Interviewer: The target is a bacterial protein containing a phosphotyrosine protein phosphatase I domain, and the sequence here may cover only one domain.

Target: MKPKILFVCIGNSCRSQMAEGFAKALAEEKIEAYSAGSRPLGYIHPRTIQVMHEVGIDISQHSSKSLYEVPQIHYDIVVGMGCGDACPQIKTTERLDWEIPDPFSGGAEDFKKVRDQIKKQVLELLKEKKFI

Starting minibinder, 74 residues: NEEEKYRNKFLKFAKKKGVDAQELFKKLGLNEKEAKQLKYILGFFFEDMGEELSASGLYLIARHFARRIKKANQ

This is the structural model for those sequences.
């Protein structure tokens, strides 16, 4: 069975979408990646789609969704990104919290910085767990 | 009106990027009402987006919001 990783931020419009996108692009044969928001906005921010496209990853078919809209299963890893105490309502073996700023109100450079920071964290996680 | 302002902003932006708006709407399977909604939404968001957005990036963003519009009409 493939390990299941859930990435969570507040809106599921920026950070957790980027994380899901990178996790799928790097390790889809080894893991199942999901994302959700504690207070989902209902859309993916256009700049999120733009900056992921710039590195060859298409997330335009992803959805902004709540914690109740992902599969209600046991996740091997849950990663929170600024969702506070609302984040960890899902049953999991391991909980991580990444300190990644919310780029939502920022410009193109803020989105690019956050994208690169998330790529680094996802890559380190996948290497540490030997999924890549 | 204000919605028409944003719809016109999108049309100008698409033209600048070499995107045929009518072909885009046809490719996305949108009816006239849905295309009007999409133009407004994209005009609103693209006002602040930089010149670096490609035609393919525009398509991906448009497809995302077209899917949302269709889901809301269910």
């Amino acid at each position: 069975m493939k390990p299941k990783i859930l990435f969570v931020c507040i809106g599921n419009s920026c950070r957790s979408q980027m994380a899901e996108g990178f996790a799928k692009a790097l390790a889809e044969e080894k893991i199942e990646a999901y994302s959700a928001g504690s207070r989902p906005l209902g859309y993916i921010h256009p700049r999120t789609i733009q900056v992921m496209h710039e590195v060859g990853i298409d997330i335009s078919q992803h959805s902004s969704k709540s914690l109740y809209e992902v599969p209600q299963i046991h996740y091997d890893i849950v990663v929170g990104m600024g969702c506070g105490d609302a984040c960890p309502q899902i049953k999991t073996t391991e909980r991580l919290d990444w300190e990644i700023p919310d780029p939502f109100s920022g410009g193109a450079e803020d989105f690019k910085k956050v994208r690169d920071q998330i790529k680094k964290q996802v890559l380190e996680l996948l290497k540490e767990k030997k999924f890549i | 009106n204000e919605e028409e302002k944003y719809r016109n902003k999108f049309l100008k932006f698409a033209k600048k990027k070499g995107v045929d708006a009518q072909e885009l709407f046809k490719k996305l399977g949108l009816n006239e009402k849905e295309a009007k909604q999409l133009k407004y939404i994209l005009g609103f968001f693209f006002e602040d987006m930089g010149e670096e957005l490609s035609a393919s990036g525009l398509y991906l963003i448009a497809r995302h919001f077209a899917r949302r519009i269709k889901k809301a009409n269910q």

Which site does the binder cover?

Designer: A helical patch around target P46, R47, I49, Q50 and H53, bordered by target loops carrying G42 to I44 and D58 to S63. The binder meets it with helix 3, helix 4 and the loop between them. Every structure and binding outcome here is computed, and none is measured.

Interviewer: Residues are the binder's unless we call them the target's, and each variant is compared with the incumbent, the best design so far. What does S54→T/Y59→F do?

Designer: Loop residue S54 only grazes target H53, and Y59 in helix 4 has no steady contact. Predicted binding is about the same, so the start remains the incumbent. T54 and F59 are just as peripheral, which may be why an added methyl and a lost hydroxyl matter little.

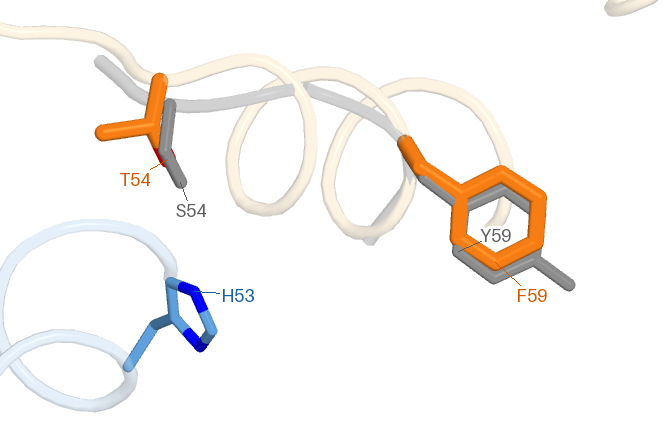
S54→T/Y59→F near target H53, with old side chains gray, new ones orange and target residues blue. Throughout, dashed lines are the polar contacts of just the one model drawn; the discussion ignores those that don't recur across predictions.

Interviewer: And S56→H/R63→N?

Designer: Both sit in helix 4. S56 hydrogen-bonds to target H53, while R63 forms a salt bridge with target D58, hydrogen-bonds to target S60 and lies against target Q61. Computed binding goes down. H56 meets target H53 without the hydrogen bond, and N63 only brushes target Q61. Asparagine probably lacks the reach and charge needed, though either swap could contribute.

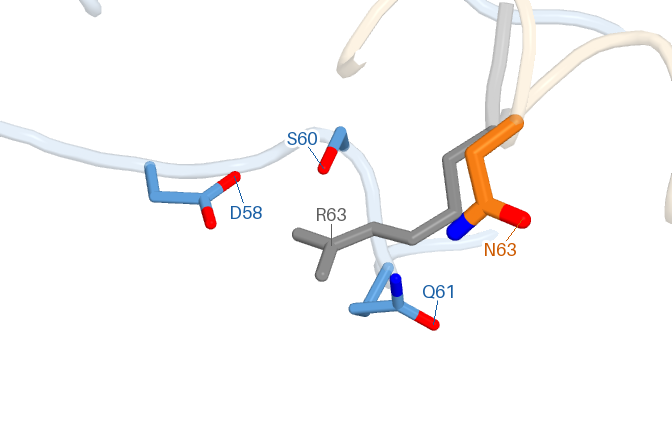
R63→N with target D58, S60 and Q61.

Interviewer: What about S56→A/L60→M?

Designer: S56 has its bond to target H53, and L60, a turn along the helix, rests on target H53, D58 and S60. Predicted binding is much weaker. Alanine has no hydroxyl for that bond, and M60 keeps target H53 and D58 but loses target S60. Together they may loosen this end of helix 4.

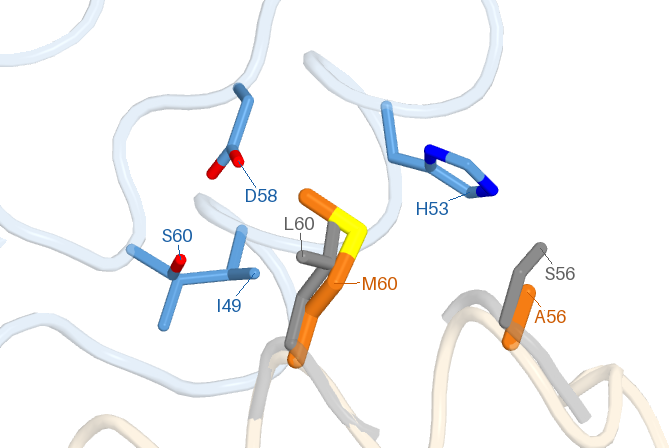
S56→A/L60→M with target I49, H53, D58 and S60.

Interviewer: How does M49→R/R63→M fare?

Designer: In the loop, M49 lies against target P46, R47 and Q50, while R63 pairs with target D58. Computed binding goes down sharply. R49 hydrogen-bonds to the backbone of target G106 but brings a positive charge near target R47. M63 cannot form the salt bridge, and D48 loses its backbone hydrogen bond to target R47. Repulsion and lost pairing plausibly add up.

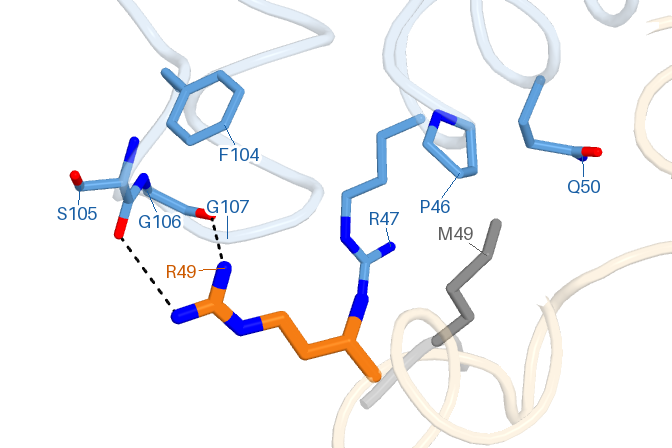
M49→R with target P46, R47, Q50 and G106.

Interviewer: And L60→K/F65→Y?

Designer: L60 sits against target H53, D58 and S60, and F65, also in helix 4, covers target Y43 and P46. Predicted binding is far weaker. No reliable pose emerges, so contacts cannot explain it. Burying a charge or a hydroxyl could be costly.

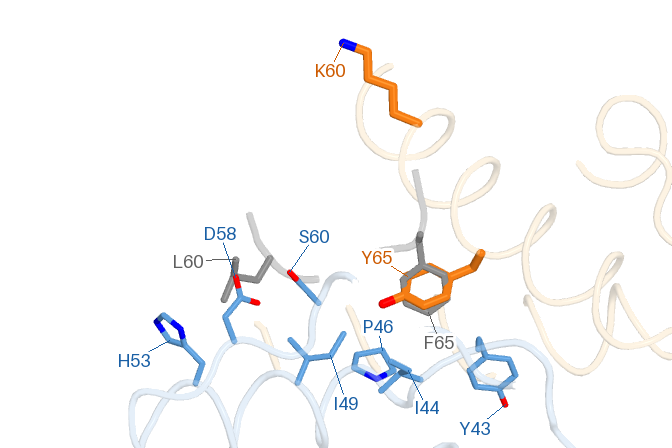
L60→K/F65→Y with target Y43, P46, H53, D58 and S60.

Interviewer: What happens with L60→D/I61→V?

Designer: L60 touches target D58 and its neighbours, and I61 nestles against target P46 and I49. Computed binding goes a long way down, and the binder's placement becomes uncertain. Aspartate might repel target D58, and the smaller valine might leave a gap.

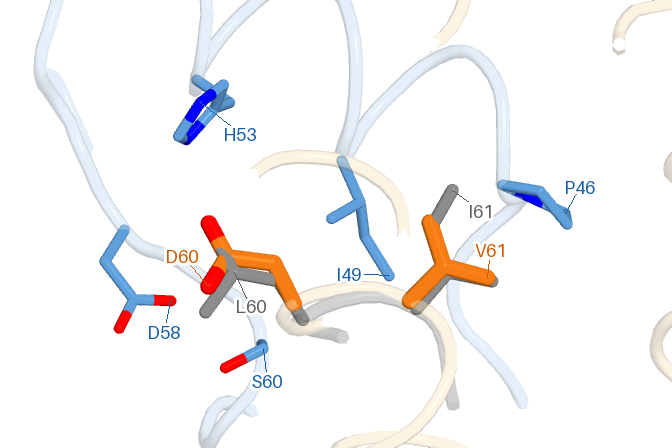
L60→D/I61→V with target P46, I49, H53, D58 and S60.

Interviewer: And F45→H/E52→P?

Designer: F45 in helix 3 leans on target Y43 and P46, and loop residue E52 sits near the like-charged target E54. Predicted binding is essentially unchanged. H45 keeps both ring contacts and P52 skims target Q50, but D48 loses its bond to target R47 and M49 leaves target Q50. Reduced repulsion may offset those losses. The incumbent stays.

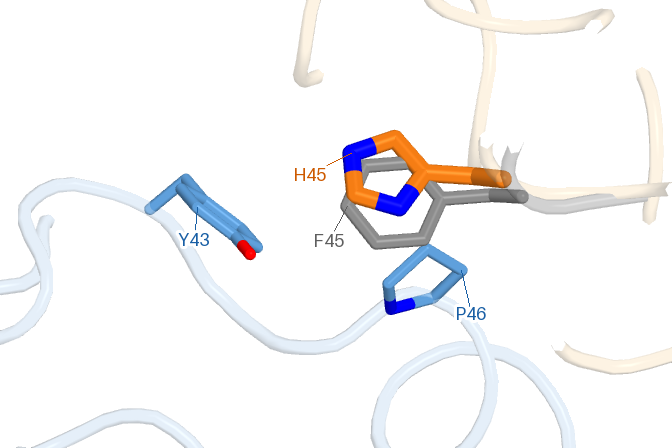
F45→H with target Y43 and P46.

Interviewer: What about F45→M/S54→T?

Designer: F45 lies on target Y43 and P46, and S54 hardly reaches target H53. Computed binding goes up, making this the incumbent. M45 keeps both partners, and T54 makes a backbone hydrogen bond with target Q50. D48 gains a salt bridge to target R47, E52 meets target A108 and S56 settles against target H53, although L53 slips off target Q50. The loop seems better seated, but neither swap is isolated, and T54 brings no gain when paired with F59.

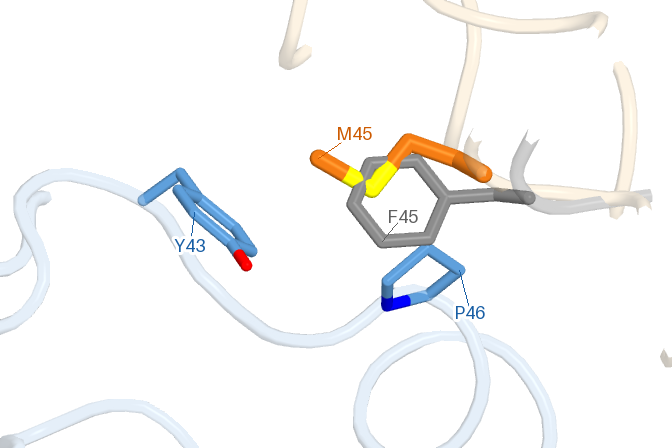
F45→M with target Y43 and P46.

Interviewer: With M45 and T54 carried forward, what does K9→V/I61→T do?

Designer: K9 in helix 1 has no steady contact, while I61 touches target P46 and I49. Predicted binding is much weaker. T61 keeps only target P46. Some packing appears elsewhere, including L60 against target I49, but D48 loses both links to target R47 and E52 leaves target A108. That loosening of the loop may be the cost.

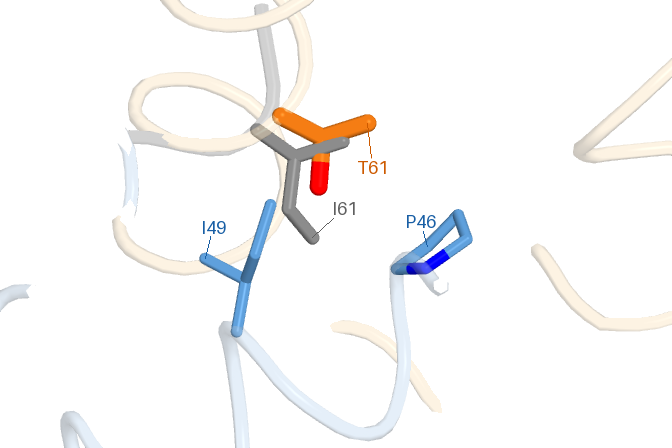
I61→T with target P46 and I49.

Interviewer: And E52→K/R63→H?

Designer: In the incumbent, E52 has a salt bridge with target R47, a backbone hydrogen bond with target Q50 and contact with target A108. R63 still pairs with target D58. Computed binding goes down steeply, with no dependable pose. Lysine would presumably repel target R47, while the shorter, mostly neutral histidine would pair poorly with target D58.

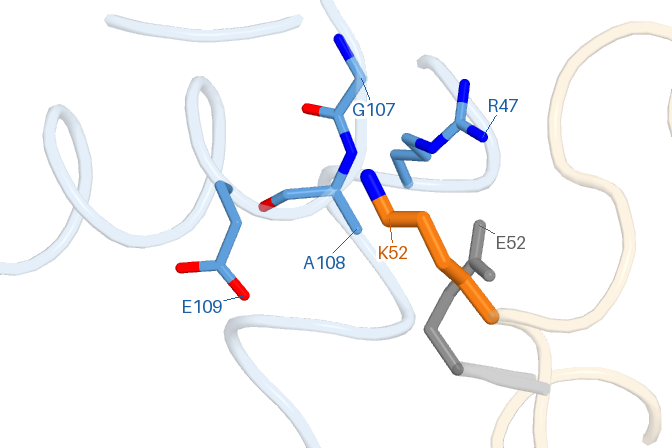
E52→K laid onto the earlier design's pose, with target R47, G107, A108 and E109.

Interviewer: How does T54→V/R68→Q fare?

Designer: T54 bonds to target Q50. R68 in helix 4 hydrogen-bonds to the backbone of target G42 and lies along target G42 and Y43. Predicted binding is far weaker. V54 has no lasting contact, Q68 just brushes target G42, and E52 and S56 lose hydrogen bonds to target Q50 and H53. The interface appears to fray at both ends.

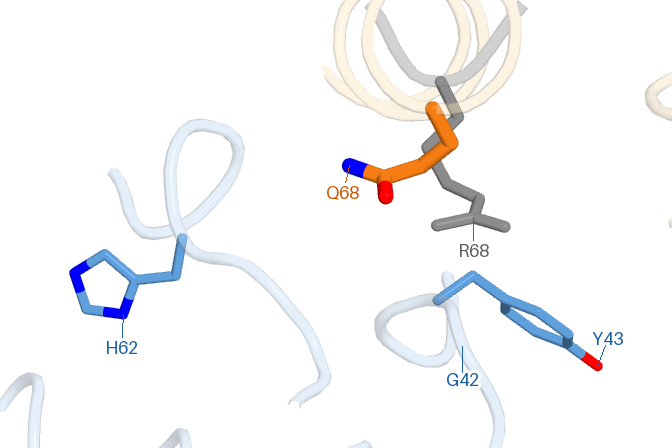
R68→Q with target G42, Y43 and H62.

Interviewer: And R63→T/R67→S?

Designer: R63 engages target D58, S60 and Q61, and R67, a turn further on, hydrogen-bonds to target Q61. Computed binding goes down. T63 scarcely reaches that target loop and S67 has no steady contact, although H64 gains a bond to the backbone of target H62. These side chains are probably too short to span the gap.

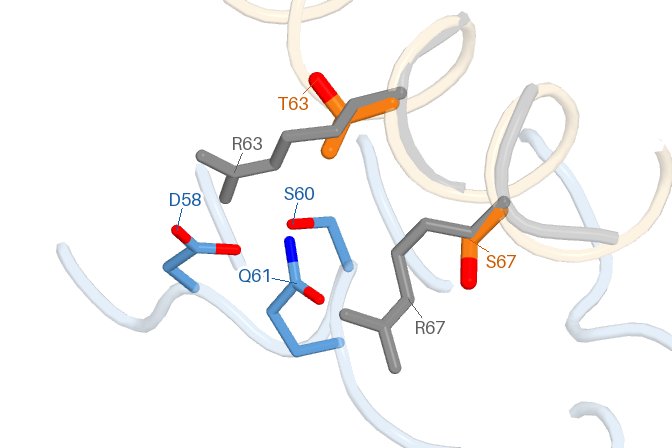
R63→T/R67→S with target D58, S60 and Q61.

Interviewer: What about S56→A/F65→Y?

Designer: S56 touches and hydrogen-bonds to target H53, and F65 covers target Y43 and P46. The result is much weaker predicted binding. Y65 keeps those partners and adds a bond to the backbone of target I44. However, A56 nearly loses target H53, M45 leaves target Y43, and the loop loses D48's salt bridge and E52's bond to target Q50. The new hydrogen bond seemingly cannot repay those losses.

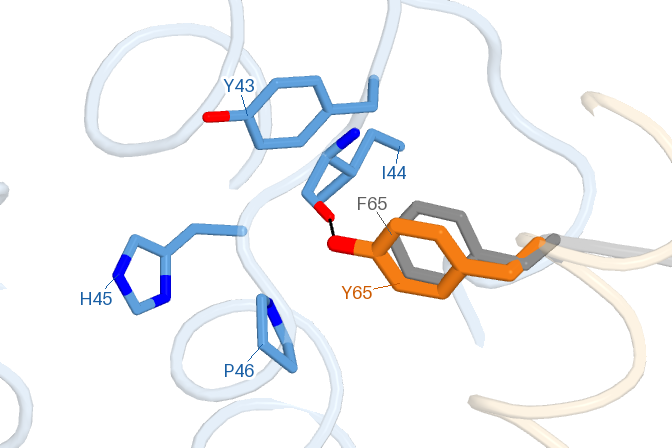
F65→Y with target Y43, I44, H45 and P46.

Interviewer: And M49→Y/L53→K?

Designer: M49 rests on target P46 and R47, while L53, also in the loop, grazes target Q50. Computed binding goes down a great deal, and the pose is too uncertain to read. A rigid ring may fit poorly where flexible methionine sits, or lysine may be unwelcome near target R47.

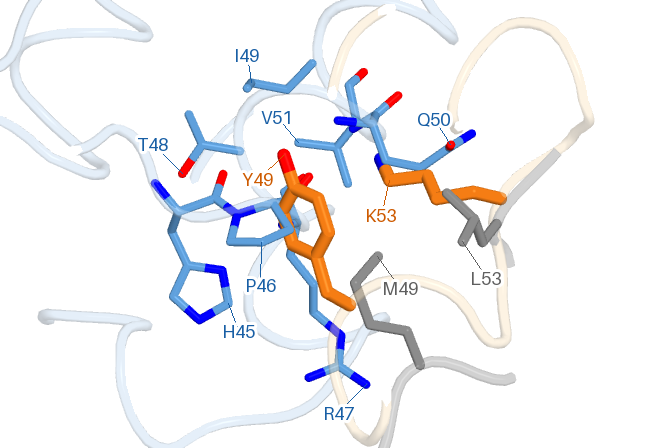
M49→Y/L53→K laid onto the earlier design's pose, with target P46, R47 and Q50.

Interviewer: What happens with F13→I/I61→T?

Designer: F13 in helix 1 has no steady contact, and I61 meets target P46 and I49. Predicted binding is stronger, and this becomes the incumbent. I13 stays off the interface and T61 touches only target P46. F46 now reaches target P46, E52 lies against target R47, and T54 adds a hydrogen bond to target Q50. Meanwhile S56 loses its hydrogen bond, L60 leaves target D58 and F65 leaves target P46.

The same T61 fares far worse alongside V9, so the accompanying swap matters. I13 might let the helices settle differently, but the contacts do not show how.

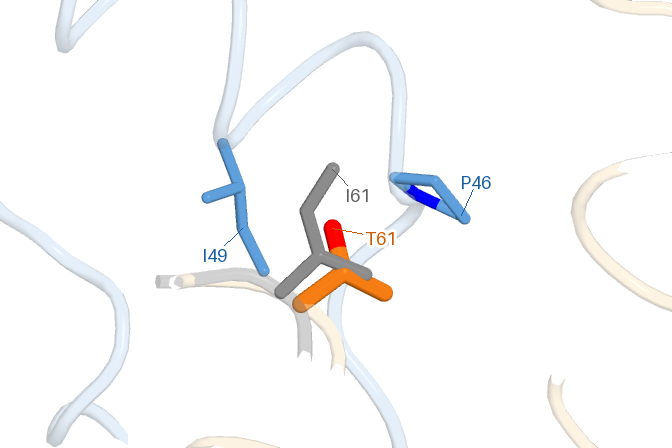
I61→T with target P46 and I49.

Interviewer: With I13 and T61 also carried forward, what does Y40→A/D48→P do?

Designer: Y40 in helix 3 has no steady contact, and D48 makes a backbone hydrogen bond with target R47. Computed binding goes down. P48 loses that bond, F46 leaves target P46, and E52 loses contacts with target R47 and Q50, despite new packing by M49 and L53. Proline's constrained backbone may reshape the loop.

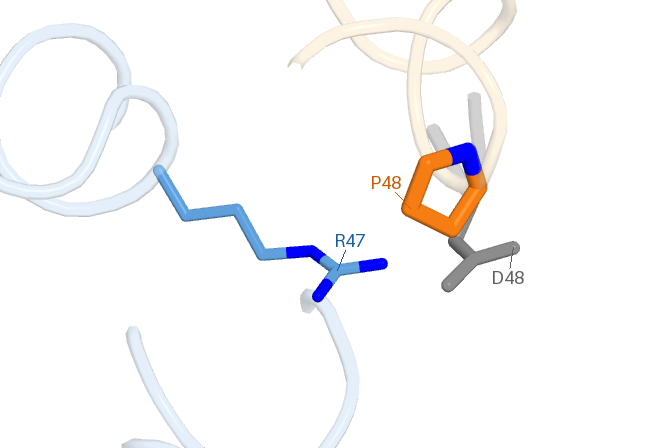
D48→P with target R47.

Interviewer: And E2→R/K36→R?

Designer: They sit in helices 1 and 3, and neither steadily touches the target. Predicted binding is weaker. The arginines make no steady contact either, yet D48 and E52 lose their backbone hydrogen bonds, while M49 meets target H45 and L53 meets target Q50. The effect looks indirect, and the contacts leave its cause open.

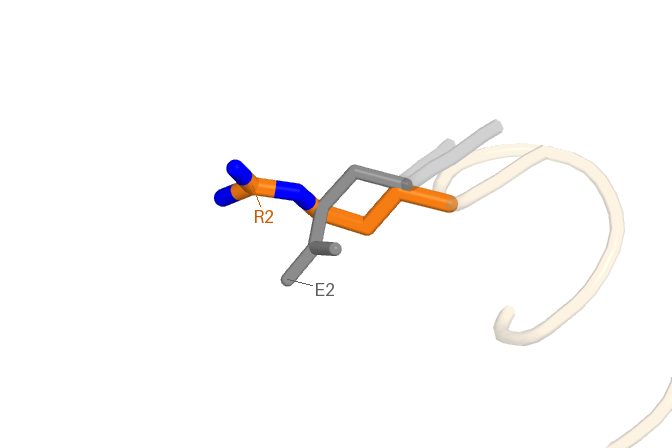
E2→R, with no target residue close enough to draw.

Interviewer: What about K16→Q/D48→P?

Designer: K16 in helix 1 has no steady contact, and D48 bonds to target R47. Computed binding goes down. Q16 stays off the interface and P48 only skims target R47. L53 gains target Q50, but E52 loses contacts with target R47, Q50 and A108. Two setbacks with P48 point to the proline, though it never appears alone.

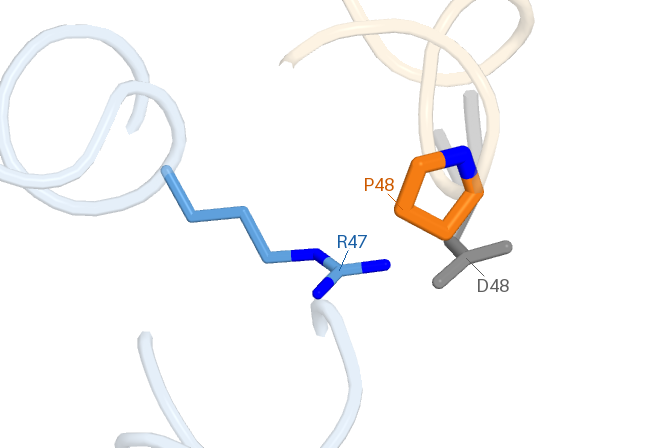
D48→P beside target R47.

Interviewer: Which design is best overall?

Designer: The one carrying F13→I/F45→M/S54→T/I61→T. Its predicted binding is stronger than the start's, and its interface is modelled with confidence.

Final sequence: NEEEKYRNKFLKIAKKKGVDAQELFKKLGLNEKEAKQLKYILGFMFEDMGEELTASGLYLTARHFARRIKKANQ

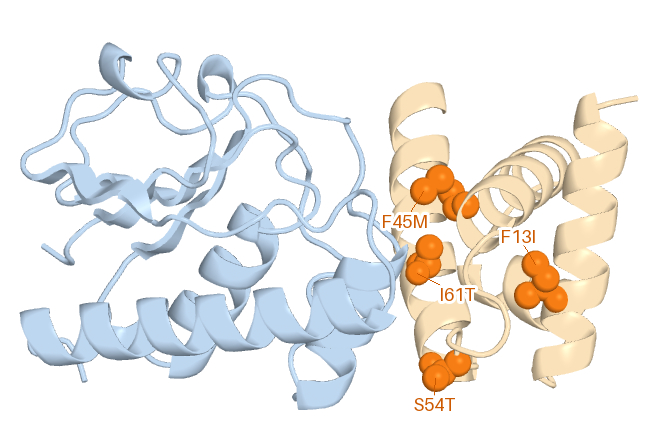
The final complex, with the target pale blue, the binder pale orange and side chains that differ from the start as orange spheres.

Interviewer: So what does this target want from a binder?

Designer: The swaps all come in pairs, so single-position preferences are inferences. The predictions favor nonpolar cover over target Y43 and P46, supplied by M45, F46, M49 and F65, with leucine at 60 against target I49 and H53. Position 45 tolerates some variety, and threonine at 61 depends on context.

Along the target's loops, they favor long arginines: R63 for target D58, R67 for target Q61 and R68 for target G42. H64, never swapped, bonds to the backbones of target I44 and S60. Near target R47 they favor acidic D48 and E52, with small hydroxyl-bearing T54 and S56 facing target Q50 and H53.

They disfavor shortening those arginines, positive charge near target R47, either charge at 60, proline at 48, alanine at 56 and tyrosine at 49 or 65. Swaps away from the interface also deserve care, because the predicted contacts can shift with them.